# Nanobody substitutions against dynein light chain

The target is dynein light chain from Heterotrichida.

Target sequence: MSGVKLLVVDMEEQVQQYAIQSVTNAFESNRSERDIAANIKRDFDQKYDKVWNVVVGRDFGSHVVYQTKQYIFLSYNENTYILIWKSN

Starting nanobody sequence: QVQLVESGGGSVQPGGSLRLSCVVSGYTVSSLSHGWFRQVPGKGLEWVSGITYGGGRKYYADSVKGRFTISQDNAKNTVYLQMNSLKPEDTAMYYCAAFRIGITPPSSRIYWGKGTQVTVSS

The predicted pose of the binder on its target:
């Protein structure tokens, strides 16, 4: 089934479950990391409004300011990482 | 070993009802959150419903709100999805998933069942 793992979560459970759907679908469409990030961002911006940010990559550091309960860090197949957060 | 086994799928006419079961083992059903997802071949995964650990809060996708009810029975270690007023668009493979919300231990994991087929056709 899905290769998604939740790594760091500050997010309501309904939104977490939506993230699982969105990440899974983006990776199954055989898109580049840029296209994967764009699709996930589009999903979140449409579903939850306001500006969401998405980073997809194999190895990166991050330091971001985010709205409480609007941050999730995931992996796909243990080798690709996805950071999703909402800026003010 | 954590295991989830779905059952209760089948064929039904539009307007009919089905009850899906997800029997879990290797943990107490109330200790994790659960969700139902569905997938049509050639289409993406769709989140359908969720229930938080302890059976507290229940959530539904807009497409099923008012027609589907998620619940759990702690004595039977089982999560249910009652599906009423079924439509052809509900035809899909239905998967049960369990979520461990782990912030400090980064080993949060999603456990999946094998799925049960629901077919709604006239």
């Amino acid at each position: 089934m899905s290769g998604v793992k939740l790594l760091v979560v500050d997010m309501e459970e309904q939104v977490q479950q939506y993230a699982i759907q969105s990440v899974t679908n983006a990776f199954e469409s055989n898109r580049s990391e840029r296209d994967i990030a764009a699709n996930i961002k589009r999903d979140f911006d449409q579903k939850y409004d306001k500006v969401w940010n998405v980073v997809v990559g194999r190895d990166f550091g991050s330091h971001v300011v985010y709205q409480t309960k609007q941050y999730i860090f995931l992996s796909y197949n243990e080798n690709t990482y996805i950071l999703i957060w909402k800026s003010n | 070993q954590v295991q989830l086994v779905e059952s209760g799928g089948g064929s039904v006419q539009p307007g009919g009802s089905l009850r899906l079961s997800c029997v879990v083992s290797g943990y107490t059903v109330s200790s994790l959150s659960h969700g139902w997802f569905r997938q049509v071949p050639g289409k993406g995964l769709e989140w359908v419903s969720g229930i938080t650990y302890g059976g507290g809060r229940k959530y539904y996708a807009d497409s099923v709100k008012g027609r589907f009810t998620i619940s759990q029975d702690n004595a039977k270690n089982t999560v249910y999805l009652q599906m009423n007023s079924l439509k052809p668009e509900d035809t899909a493979m239905y998967y049960c998933a369990a979520f461990r919300i782990g912030i400090t231990p980064p080993s949060s994991r999603i456990y999946w069942g094998k799925g049960t087929q629901v077919t709604v056709s006239s």

Every structure and binding effect here is predicted by computer rather than measured.

## Round 1

Assuming the p.Gly50Asn + p.Thr52Tyr variant were built, would it beat the starting design at binding the target?

Prediction: Probably not; it would fall far short.

In the starting binder's CDR2, Gly50 grazes target Gln17 and Thr52 rests against target Glu13. The variant cannot be placed reliably. Both replacements are larger, so crowding is plausible, but neither can be singled out. The starting design remains the incumbent.

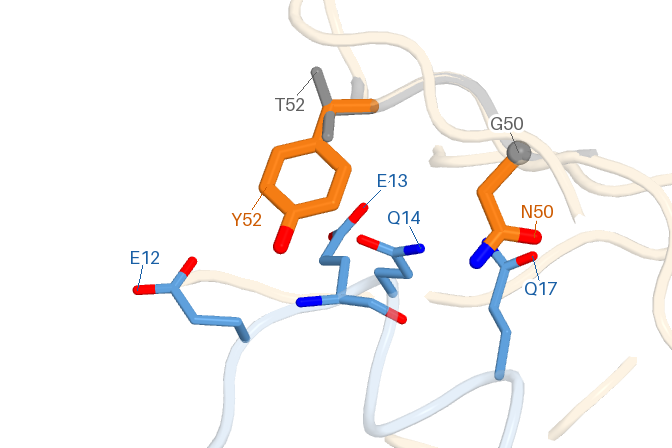
p.Gly50Asn + p.Thr52Tyr is overlaid on the earlier pose, with old side chains gray, new ones orange, and target Glu12, Glu13, Gln14 and Gln17 blue. In every panel, a dashed line is a polar contact in that particular model; some don't hold up in repeat predictions, and the text doesn't count them.

## Round 2

Could you tell me whether p.Thr52Ser + p.Ser107Glu improves affinity for the target?

Prediction: Yes, computed affinity improves.

Lacking threonine's methyl group, binder Ser52 only brushes target Glu13. CDR3 position 107 makes no lasting contact before or after, and framework Trp47 loses its packing against target Gln21. These contacts do not explain the gain. Both substitutions enter the incumbent.

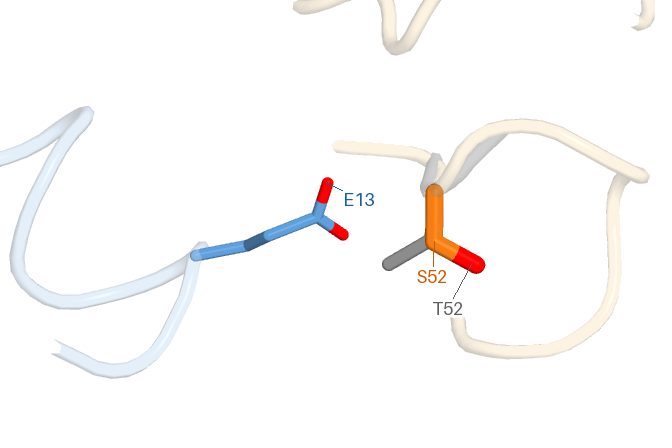
p.Thr52Ser is shown beside target Glu13.

## Round 3

Will the target be bound less tightly after p.Ile110Val?

Prediction: Yes, much weaker binding is expected.

CDR3 Ile110 lies against target Val4, Leu6 and Ile20. The shorter valine gains a backbone hydrogen bond with Val4 but loses Leu6, while framework Trp112 loses target Ser2. Reduced coverage of this hydrophobic patch may be the cost. The incumbent stays.

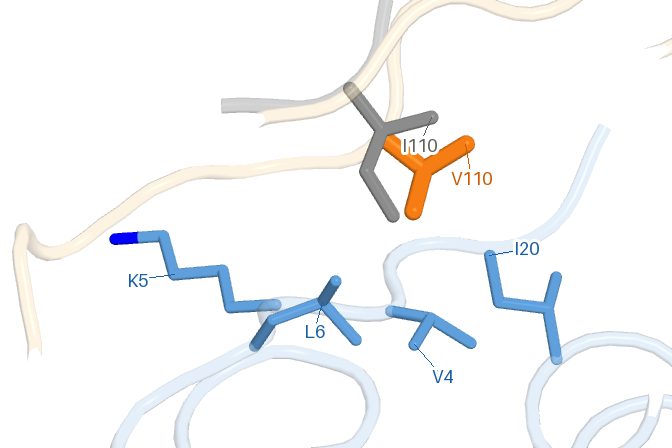
p.Ile110Val is shown with target Val4, Leu6 and Ile20.

## Round 4

Is binding increased, decreased or unchanged by p.Gly35Arg?

Prediction: Modelled binding is greatly decreased.

CDR1 Gly35 lightly touches target Gln17. With arginine, no dependable binding arrangement emerges, perhaps because a long, charged side chain cannot fit where glycine has none. The incumbent keeps glycine.

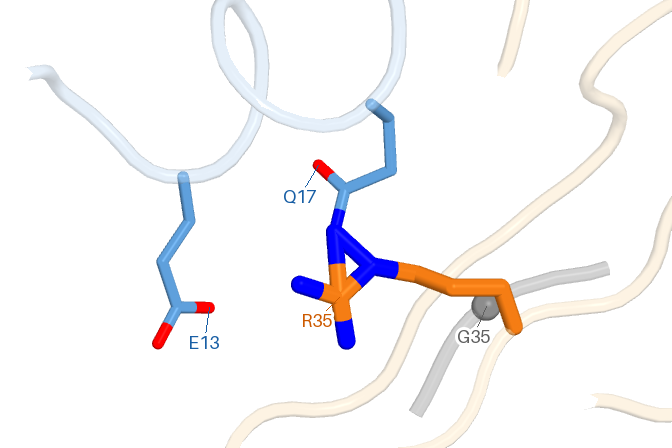
p.Gly35Arg is shown near target Glu13 and Gln17.

## Round 5

If built, would p.Ser108Gly + p.Ile110Leu bind better than the incumbent?

Prediction: Probably not; it would trail by a wide margin.

In CDR3, Ser108 hydrogen-bonds to the backbone of target Leu6, whereas glycine, with no hydroxyl, merely skims target Lys5. Binder Leu110 retains target Val4 and Ile20 but loses Leu6. Either loss could matter, and neither substitution is kept.

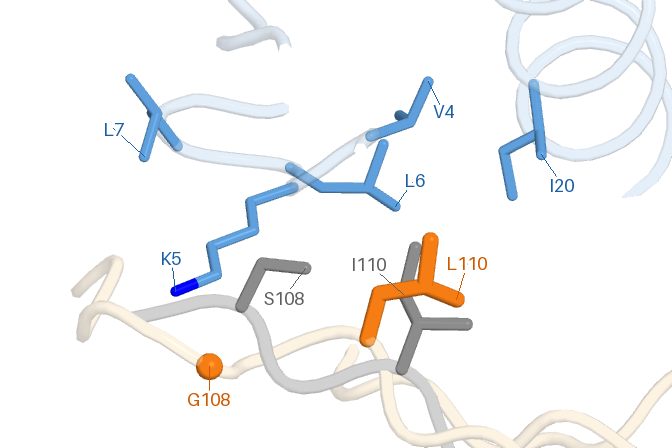
p.Ser108Gly + p.Ile110Leu is shown with target Val4, Lys5, Leu6 and Ile20.

## Round 6

Can you tell me whether p.His34Asn + p.Ser108Lys improves affinity?

Prediction: No, computed affinity drops.

CDR1 position 34 keeps its backbone hydrogen bond to target Gln17. Binder Lys108 replaces serine's bond to target Leu6 with packing and a backbone-to-backbone bond. Binder Trp47, Phe99 and Glu107 gain contact with target Gln21, Leu6 and Lys5, respectively. The added contacts leave the decline unexplained, and the incumbent stands.

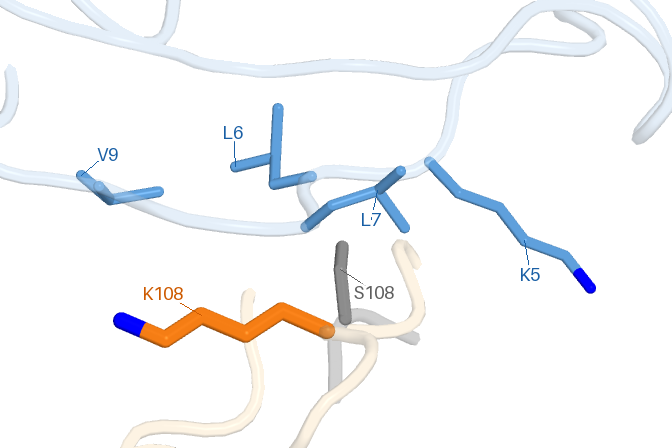
p.Ser108Lys is shown with target Lys5, Leu6, Leu7 and Val9.

## Round 7

Will the target be held less tightly after p.Pro106Gly + p.Ile110Val?

Prediction: No, it is expected to be held about equally tightly.

CDR3 position 106 has no persistent contact either way. Binder Val110 keeps target Leu6 and Ile20 but loses Val4. Since valine alone fares badly in round 3, glycine may compensate by making the loop more flexible. The incumbent is retained.

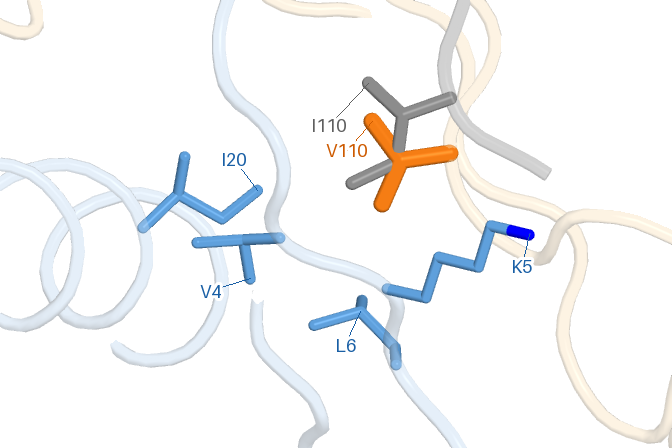
p.Ile110Val is shown among target Val4, Lys5, Leu6 and Ile20.

## Round 8

How would you classify binding after p.His34Leu + p.Ile101Tyr: increased, decreased or unchanged?

Prediction: Modelled binding is decreased.

Binder Leu34 preserves the backbone bond to target Gln17. In CDR3, Ile101 contacts target Leu6, while the larger tyrosine instead meets target Val9 and Gln16, hydrogen-bonding to the latter. Binder Ser33 loses its hydrogen bond to target Glu13. The losses may outweigh the gains, though neither substitution is tested alone. Both are dropped.

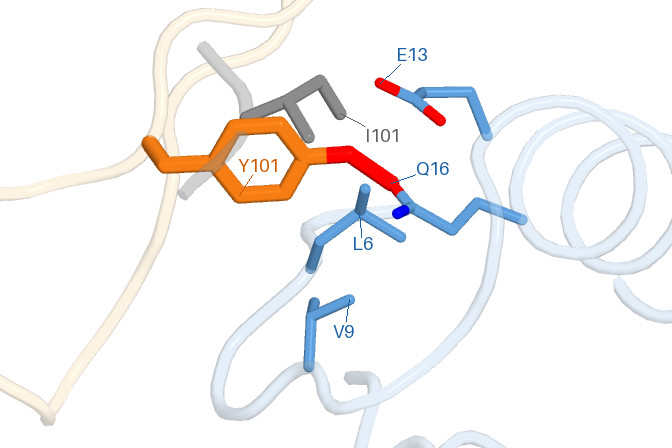
p.Ile101Tyr is shown with target Leu6, Val9, Glu13 and Gln16.

## Round 9

Assuming p.Tyr59Leu were built, would it outbind the incumbent?

Prediction: Probably not; it would fall far behind.

Leucine, like CDR2 Tyr59, lies against target Glu13 and Gln14. Binder Arg57 gains a salt bridge to target Glu12, but binder His34 loses its backbone bond to target Gln17. A flat ring may seat this region better than a branched chain. Tyrosine stays.

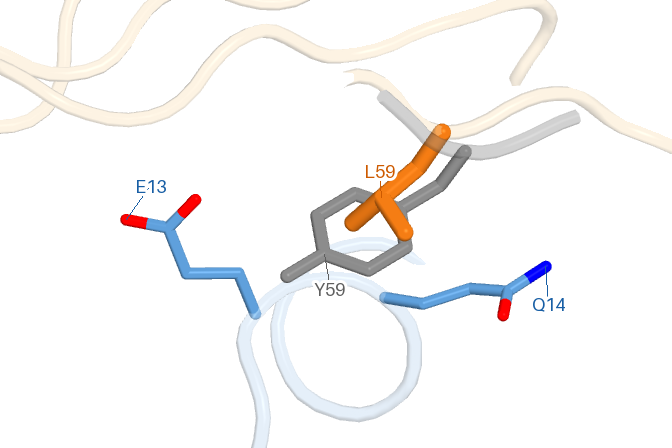
p.Tyr59Leu is shown beside target Glu13 and Gln14.

## Round 10

Would you tell me whether p.Tyr59Arg improves affinity?

Prediction: No, computed affinity drops steeply.

Binder Arg59 keeps target Gln14 but loses Glu13, despite their opposite charges. Binder Ser52 gains a hydrogen bond to that glutamate, while the bond from binder His34 to target Gln17 again disappears. Positive charge seems a poor replacement for the ring. The incumbent holds.

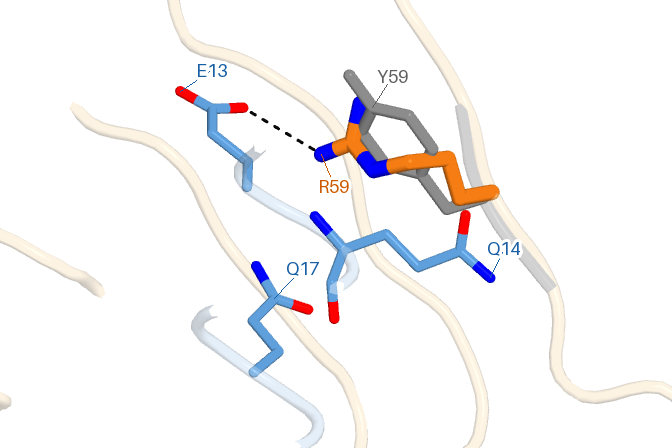
p.Tyr59Arg is shown with target Glu13, Gln14 and Gln17.

## Round 11

Will p.Gly35Asn loosen the nanobody's hold on the target?

Prediction: Yes, a far looser hold is expected.

Binder Gly35 sits just within reach of target Gln17, and the asparagine variant yields no trustworthy complex. Even a modest, neutral side chain appears hard to accommodate. The substitution is discarded.

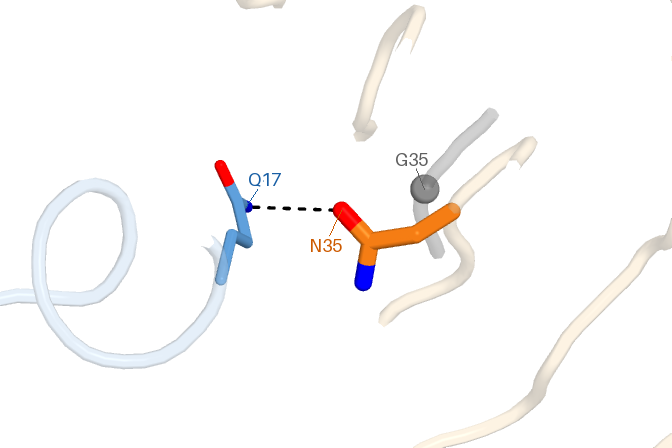
p.Gly35Asn is shown near target Gln17.

## Round 12

Does p.His34Asn + p.Ser108Asp leave binding increased, decreased or unchanged?

Prediction: Modelled binding is sharply decreased.

Binder Asn34 retains the backbone bond to target Gln17, and binder Trp47 regains packing with target Gln21. Binder Asp108 trades the hydrogen bond to target Leu6 for packing and a salt bridge with target Lys5. Round 6 shares Asn34 and suffers less, suggesting that a bond to the target's backbone is worth more here than charge pairing. The incumbent stays.

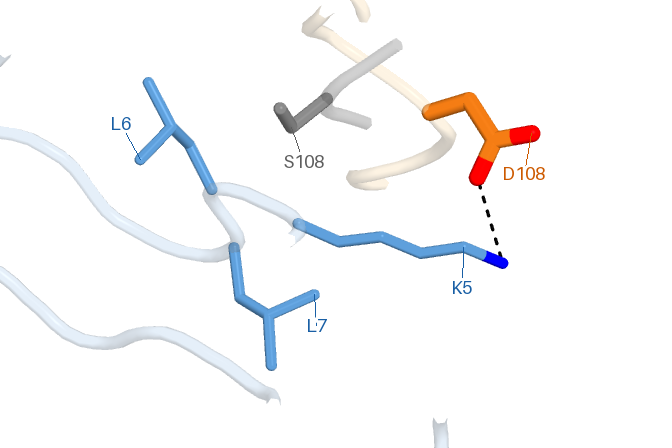
p.Ser108Asp is shown with target Lys5, Leu6 and Leu7.

## Round 13

Were p.Gly35Lys built, would it beat the incumbent at binding?

Prediction: Probably not; it would be far weaker.

Binder Gly35's glancing contact with target Gln17 gives way to a complex that cannot be modelled with confidence. As with arginine and asparagine, lack of room is a likely cause. Glycine remains.

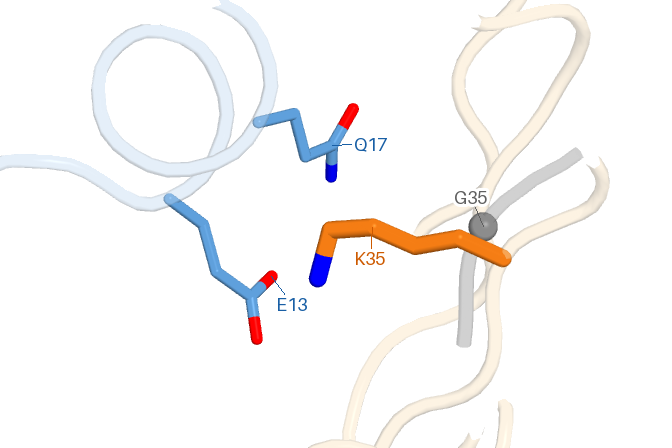
p.Gly35Lys is shown near target Glu13 and Gln17.

## Round 14

May I ask whether p.Tyr59Phe improves affinity?

Prediction: No, computed affinity is roughly steady.

Binder Phe59 preserves tyrosine's contacts with target Glu13 and Gln14, and binder Arg57 gains a salt bridge to target Glu12. Set against leucine and arginine, this suggests that the aromatic ring matters and the hydroxyl is dispensable. The incumbent keeps tyrosine.

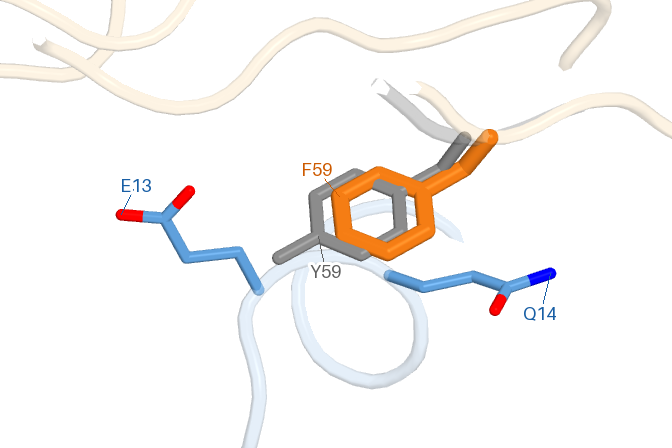
p.Tyr59Phe is shown beside target Glu13 and Gln14.

## Round 15

Will the target be bound less tightly after p.Phe99Leu?

Prediction: No, tighter binding is expected.

CDR3 Phe99 contacts target Gln17 and Ile20; leucine keeps both and adds target Leu6. Binder Trp47 recovers its packing with target Gln21, although binder Ser33 loses its hydrogen bond to target Glu13. The smaller hydrophobic side chain may fit better between the target's helix and strand. This variant becomes the incumbent.

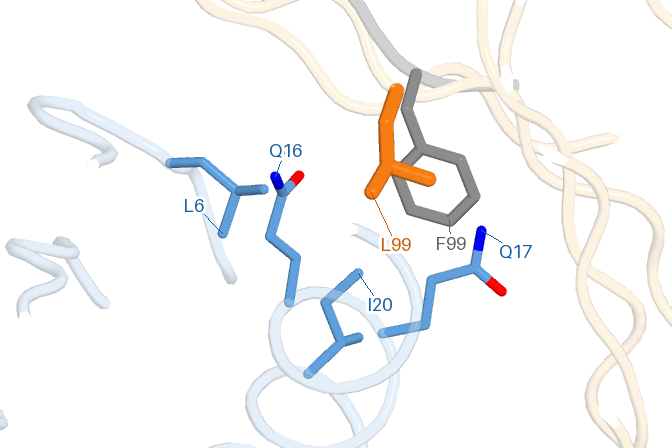
p.Phe99Leu is shown with target Leu6, Gln16, Gln17 and Ile20.

## Round 16

Is binding increased, decreased or unchanged after p.Tyr59Thr + p.Leu99Glu?

Prediction: Modelled binding is heavily decreased.

In the incumbent, Tyr59 meets target Gln14, and Leu99 meets target Leu6, Gln17 and Ile20. The variant has no reliable placement. Removing the ring or putting a charge against hydrophobic residues could each be responsible. Neither substitution is adopted.

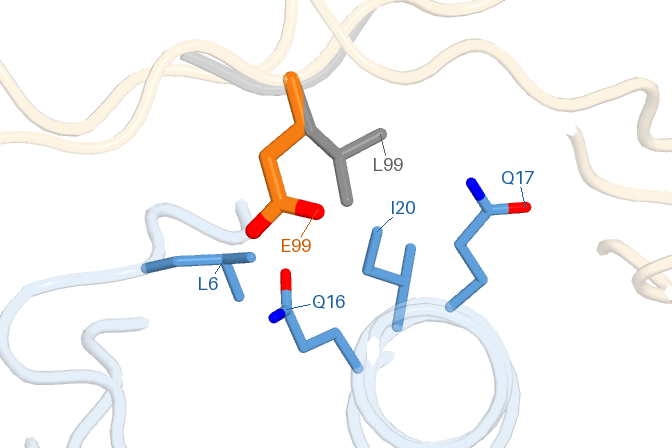
p.Leu99Glu is overlaid on the earlier pose near target Leu6, Gln16, Gln17 and Ile20.

## What does this target want from a binder?

The best design carries p.Thr52Ser + p.Phe99Leu + p.Ser107Glu. Its interface is confidently modelled, and its predicted binding is far better than the starting design's.

Final sequence: QVQLVESGGGSVQPGGSLRLSCVVSGYTVSSLSHGWFRQVPGKGLEWVSGISYGGGRKYYADSVKGRFTISQDNAKNTVYLQMNSLKPEDTAMYYCAALRIGITPPESRIYWGKGTQVTVSS

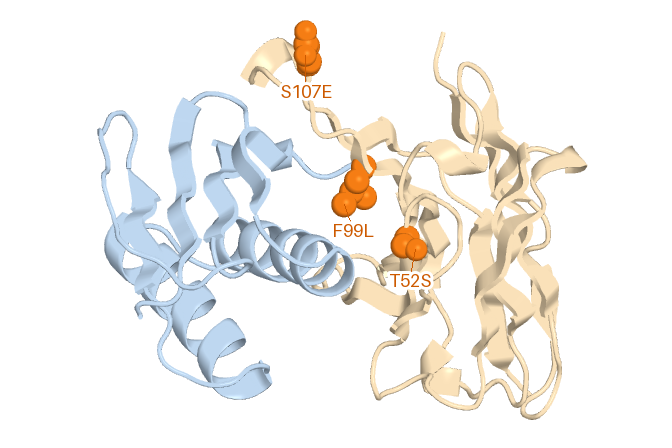
The final complex shows the target in pale blue and the binder in pale orange, with side chains that differ from the start as orange spheres.

The predictions favor a largely hydrophobic binder surface covering the target's helix around Gln17 and Ile20 and its strand at Val4 and Leu6. Framework Phe37, Leu45, Trp47, Tyr95 and Trp112 supply much of the interface, though none is varied. Elsewhere on the binder, the preferences are glycine at 35, an aromatic ring at 59, leucine at 99 and isoleucine at 110. Paired substitutions give weaker support to Ile101 and to Ser108, which bonds to the target's backbone. Binder Ser52 and Glu107 can be credited only as a pair.

The predictions argue against enlarging binder position 35, removing the ring at 59, placing a charge at 108, or shortening Ile110 on its own. A new salt bridge or hydrogen bond does not by itself ensure better computed binding.